# Designing a minibinder for a helix-hairpin-helix protein

A phenylalanine sits in a loop between helices, with aspartates on either side. How should a binder meet this mix of ring and charge? The site belongs to our target, a helix-hairpin-helix domain-containing protein from Actinomycetota.

Target sequence: MDQYAELDGNWVAIGLPAPARRALIDDGLFSVSDLRKTSLAALKELHGMGPNAIRVLVAEMKKADLSFRK

Starting 75-residue minibinder: MRRLRRSPRAAELLRLEDRALERIRRRLRREGVPPGEAAARESALRRYFAMLFRRLLADPSPATADKFVRLVRRQ

This is the structural model for those sequences.
């Protein structure tokens, strides 16, 4: 069984591509609210995290009125 | 040959995981999270920890262990 499929449902729901979902799961991030645990700079450095995925995550954080870690 | 099952860093990781699971249980209880949601969140964290442990067994380098320790502590 694909170990990411059991963890990545919230990322699927917002339309992230598989490489970005894997990067987030590997870093222990399972939902938009979890992104408060990490900085935007750190997210940009993750392998598989492309500019379109970053754009989606920033938009989702703004919609939820949440902030990345400094 | 690598001594995966006897690595001191693997044992440390497992202990840290147990502490993190206890922390999340206390936090979710304190916050009043409904029992079904709390169980789902704990289950997701347990699956994540199992994934980290399997990867450490496959690549037991000190760098991998240090990374995983940091990730578990962040939970």

Every structure and change in binding here is computed, and none is confirmed by measurement. Each round mutates the best design so far, and only improvements carry forward.

## R47K and R55Y

In the binder's second helix, Arg47 forms a salt bridge and hydrogen bond with the target's Glu6, while Arg55 engages the target's Tyr4 and Asp26. Do R47K and R55Y together do anything to binding?

Not really: the prediction is about level, so neither is kept. Lys47 rests against the target's Leu7, and Tyr55 hydrogen-bonds to its Gln3 and Tyr4, perhaps offsetting the lost salt bridges.

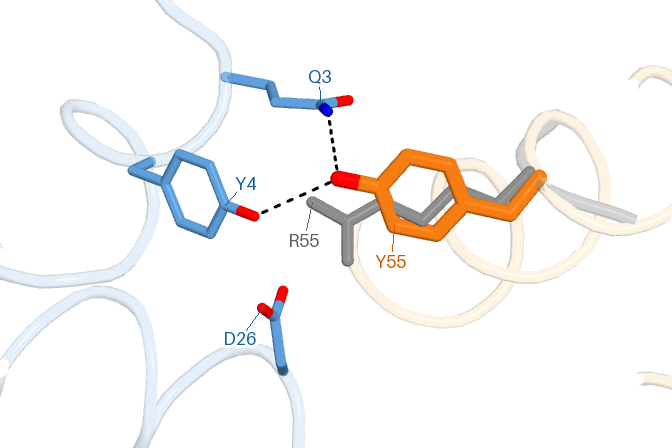
R55Y, with the old side chain gray, the new one orange, and target residues Gln3, Tyr4 and Asp26 blue. The close-ups each come from a single predicted structure, whose polar contacts are dashed; only those that persist from model to model count as bonds in the text.

## Y48S and M51W

The binder's Tyr48 lies against the target's Gly28 and Phe30 and hydrogen-bonds to its backbone; Met51 contacts the target's Gln3 and Ile25. Do Y48S and M51W reduce affinity?

Yes, predicted affinity falls, and the binder cannot be placed reliably. Either the lost ring or the bulky tryptophan could be responsible.

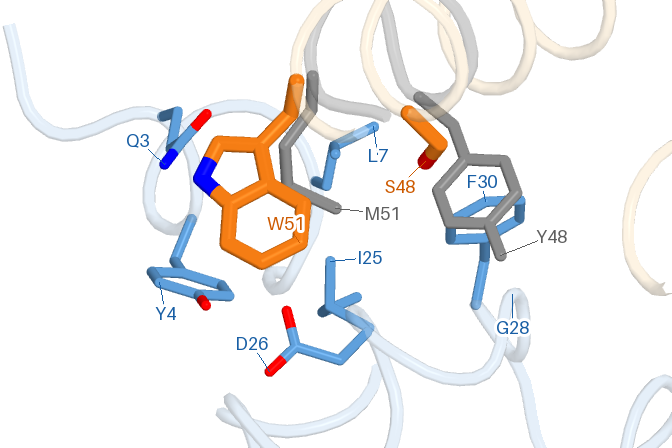
Y48S and M51W overlaid on the earlier pose, near the target's Gln3, Ile25, Gly28 and Phe30.

## L45R

Leu45, in the binder's second helix, has no steady target contact. What should we expect from L45R?

Essentially no effect on predicted binding, so leucine stays. Arg45 reaches the target's Phe30 and Asp34, but repulsion from its Lys37 may cancel the gain.

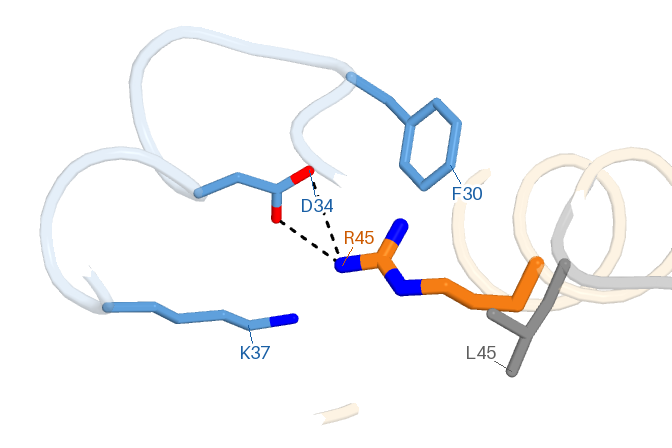
L45R beside the target's Phe30, Asp34 and Lys37.

## R54Y and L71Y

The binder's Arg54 grazes the target's Gln3, and Leu71, in the third helix, leans on the target's Asp27. How does R54Y with L71Y compare with the best design so far?

Binding is likely impaired. No dependable arrangement emerges, leaving it unclear which new ring is the trouble.

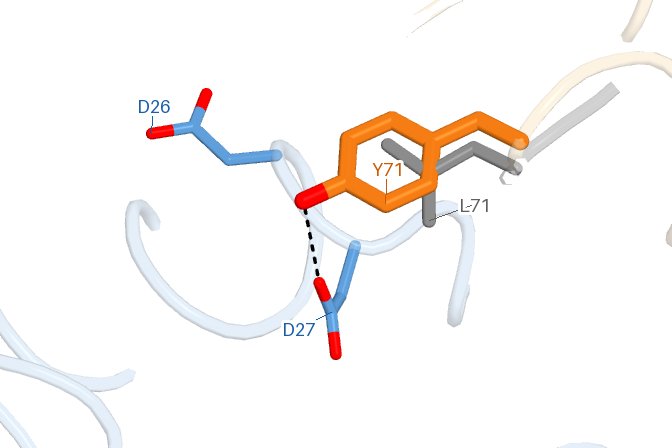
L71Y beside the target's Asp26 and Asp27.

## R74N and Q75H

At the binder's end, Arg74 forms a salt bridge and hydrogen bond with the target's Asp27, while Gln75 brushes its Gly28 and Lys37. Do R74N and Q75H affect binding at all?

Yes, they are predicted to weaken it, and the placement becomes uncertain. Losing the charge opposite Asp27 may contribute.

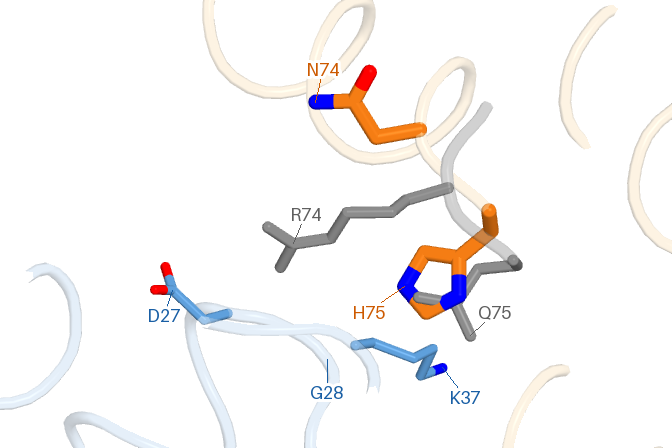
R74N and Q75H near the target's Asp27, Gly28 and Lys37.

## R55Y

The binder's Arg55 hydrogen-bonds to the target's Tyr4 and pairs with its Asp26. Does R55Y alone reduce affinity?

Yes, computed affinity drops, with no reliable structure. Tyrosine cannot replace the salt bridge, a loss that R47K apparently cushions in the first round.

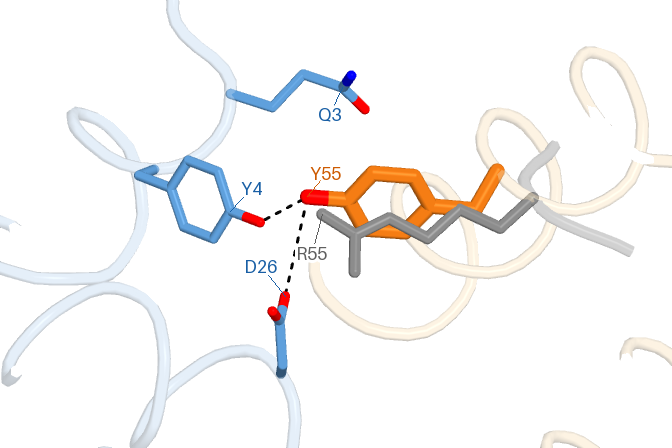
R55Y near the target's Gln3, Tyr4 and Asp26.

## R74K

Return to the binder's Arg74, facing the target's Asp27. What is the expected effect of R74K?

Little or none, and arginine stays. Lys74 loses the hydrogen bond to the backbone but keeps the salt bridge, suggesting that charge matters most here.

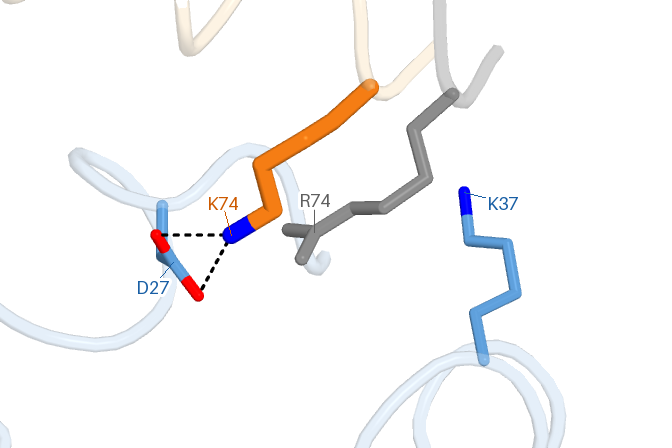
R74K beside the target's Asp27 and Lys37.

## R74K and Q75N

Now combine R74K with Q75N, shortening the binder residue that skims the target's Gly28 and Lys37. Where does this pair stand?

Likely below the best design so far, with its position unresolved. Since R74K alone is neutral, suspicion falls on Q75N or the combination.

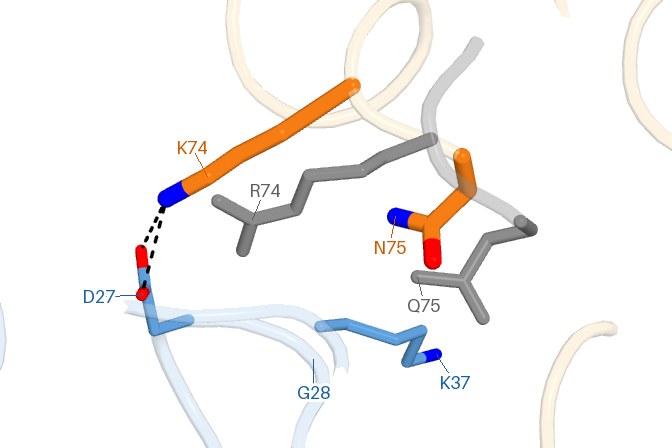
R74K and Q75N near the target's Asp27, Gly28 and Lys37.

## L52F

Leu52, in the binder's second helix, only just reaches the target's Asp26. Does L52F make any difference?

Yes, modelled binding weakens. The ring may crowd the interface, though there is no trustworthy structure to show it.

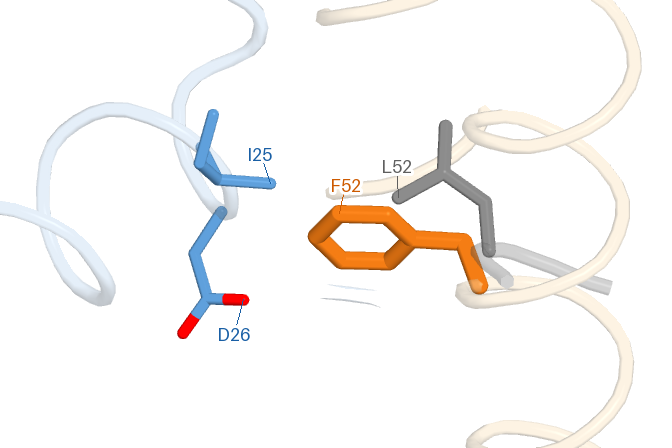
L52F beside the target's Ile25 and Asp26.

## R47V

R47V removes the binder's salt bridge and hydrogen bond to the target's Glu6. Does it reduce affinity?

No, it raises predicted affinity and is carried forward. Val47 nestles against the target's Glu6 and Leu7. Elsewhere, the binder's Leu45 meets the target's Phe30, and Arg41 pairs with the target's Asp34, near Lys37. A compact nonpolar side chain may let the helix settle better.

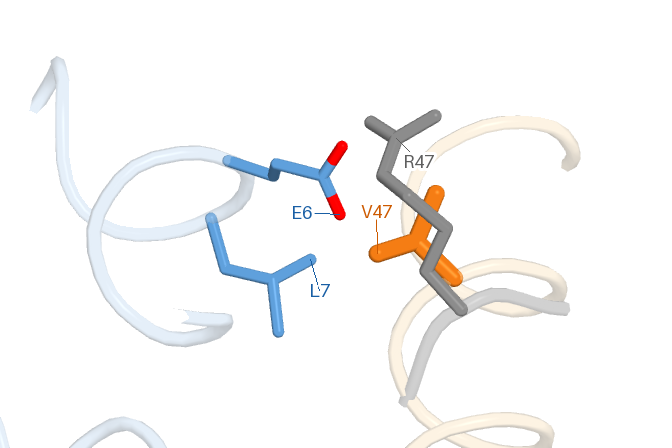
R47V beside the target's Glu6 and Leu7.

## M51R

The binder's Met51 now lies against the target's Gln3 and Tyr4. What should M51R do?

It is expected to diminish binding greatly, and no convincing complex forms. A charge is probably costly to bury where methionine fits.

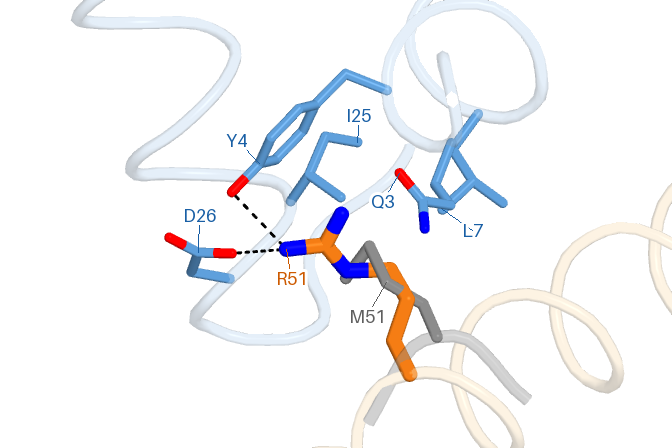
M51R among the target's Gln3, Tyr4, Leu7, Ile25 and Asp26.

## R9G and L45F

Arg9, in a binder loop, makes no lasting target contact, while Leu45 touches the target's Phe30. How do R9G and L45F fare against the best design so far?

Binding is likely much improved, and both are kept. Yet Gly9 has no steady contact, and Phe45 merely grazes Phe30. Elsewhere, the binder's Glu31 pairs with the target's Arg36 and Arg41 meets Phe30, although the binder's Arg27 nears the target's like-charged Lys37. The benefit may be indirect, and neither mutation can claim it alone.

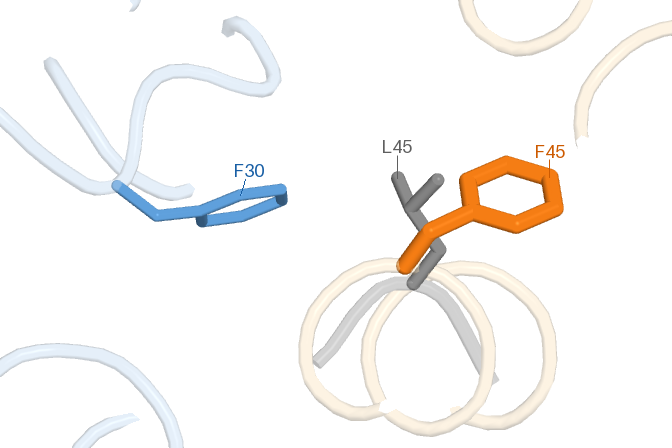
L45F beside the target's Phe30.

## R74W and Q75T

The binder's Arg74 still pairs with the target's Asp27, and Gln75 now hydrogen-bonds to the target's Gly28 backbone. Do R74W and Q75T change binding?

Yes, they weaken it sharply in the prediction, leaving no clear placement. Both polar contacts may be lost.

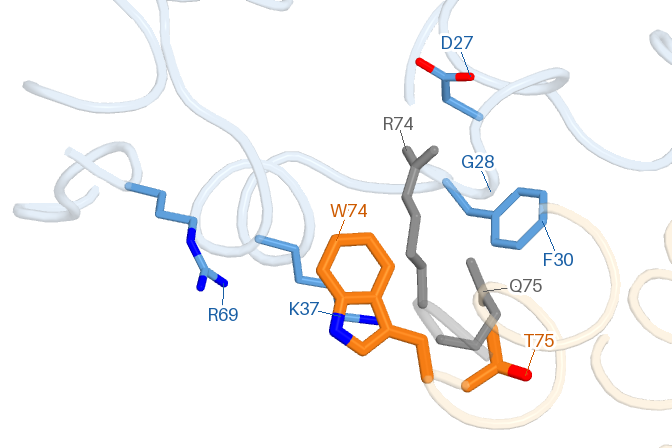
R74W and Q75T near the target's Asp27, Gly28, Phe30 and Lys37.

## F45R

The binder's Phe45 makes only glancing contact with the target's Phe30. Does F45R lower affinity?

Yes, predicted affinity falls steeply. Arg45 contacts Phe30 and pairs with the target's Asp34, near Lys37, but the binder's Arg41 loses both those partners, and Glu31 loses its salt bridge. The arginines may be competing.

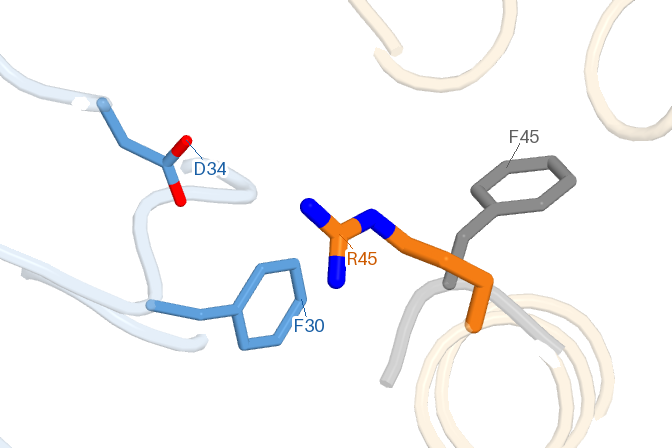
F45R beside the target's Phe30 and Asp34.

## A44I and F45R

Next to Phe45, the binder's Ala44 also touches the target's Phe30. What do you expect when A44I accompanies F45R?

The pair is predicted to enhance binding, and both carry forward. Ile44 and Arg45 lie against Phe30, with Arg45 again pairing with Asp34 near Lys37. The binder's Arg41 leaves those residues and hydrogen-bonds to the target's Ser33. Given the previous round, A44I makes the difference, perhaps by covering the ring more fully.

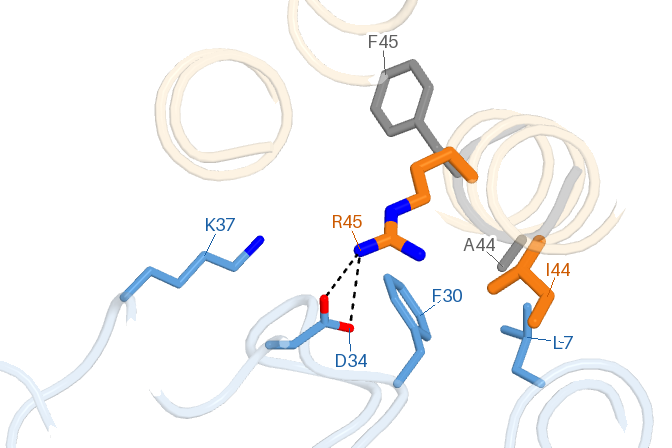
A44I and F45R near the target's Leu7, Phe30, Asp34 and Lys37.

## Y48R and L71V

The binder's Tyr48 touches the target's Leu7, Gly28 and Phe30 and hydrogen-bonds to its backbone; Leu71 meets the target's Asp27. How does Y48R with L71V compare?

Binding is likely far poorer, and the geometry is uncertain. Losing the tyrosine is a plausible cause, though the shorter valine may contribute.

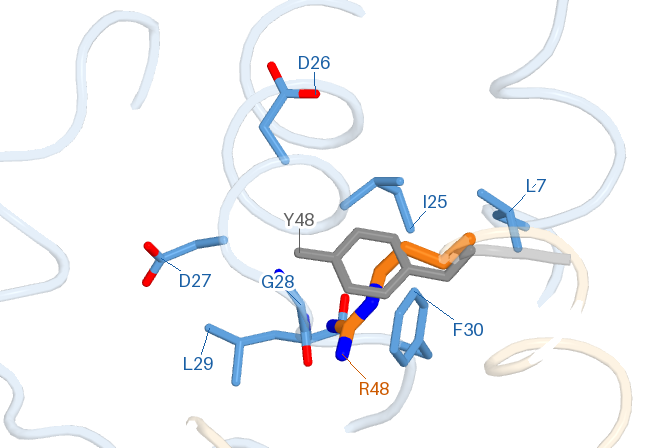
Y48R overlaid on the earlier pose, near the target's Leu7, Asp26, Gly28 and Phe30.

## R54V and R55Q

The binder's Arg54 skims the target's Gln3, while Arg55 holds the target's Tyr4 and Asp26. Do R54V and R55Q matter?

Yes, computed binding is much weaker. Val54 still skims Gln3 and Met51 gains the target's Ile25, but Gln55 hardly reaches Tyr4 or Asp26. The lost salt bridge and hydrogen bond probably contribute.

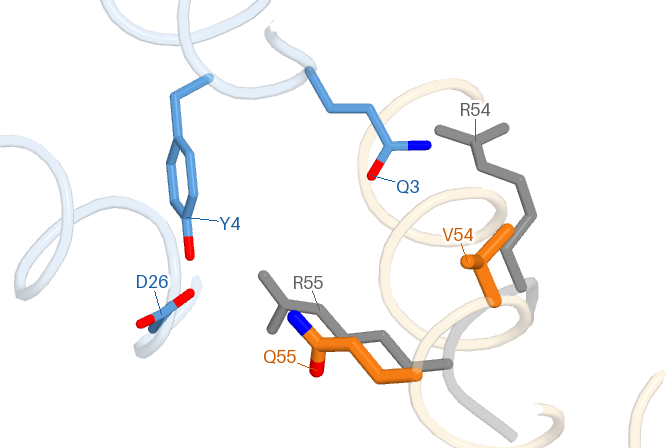
R54V and R55Q near the target's Gln3, Tyr4 and Asp26.

## What does this target want?

The best design overall carries R9G, A44I, L45R and R47V. It is predicted to bind far better than the starting design, with a confidently modelled interface.

Final sequence: MRRLRRSPGAAELLRLEDRALERIRRRLRREGVPPGEAAARESIRRVYFAMLFRRLLADPSPATADKFVRLVRRQ

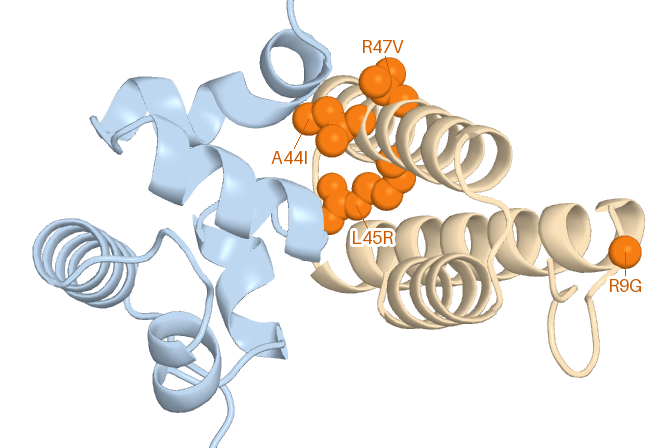
The final complex, with the target pale blue, the binder pale orange, and side chains that differ from the start as orange spheres.

The predictions favor an uncharged core on the binder's second helix: Ile44 against the target's Phe30, with compact Val47 and flexible Met51 against its Leu7. Tyr48 spans both of those target residues and hydrogen-bonds to the backbone of the target's Asp26 and Gly28.

Around that core, they favor complementary charges: arginine at binder position 55 for the target's Asp26, arginine or lysine at 74 for its Asp27, and glutamate at 31 for its Arg36. Arginine at 45, facing the target's Asp34, features in an improvement only alongside Ile44. The binder's Leu71 and Gln75 appear worth keeping, though neither is tested alone.

The predictions discourage arginine at 51, phenylalanine at 52, and combinations that remove Tyr48 or the charge at 74. Losing the charge at 55 is usually costly too. Still, judge each salt bridge in context, because giving up the one to the target's Glu6 for valine's close fit improves predicted binding.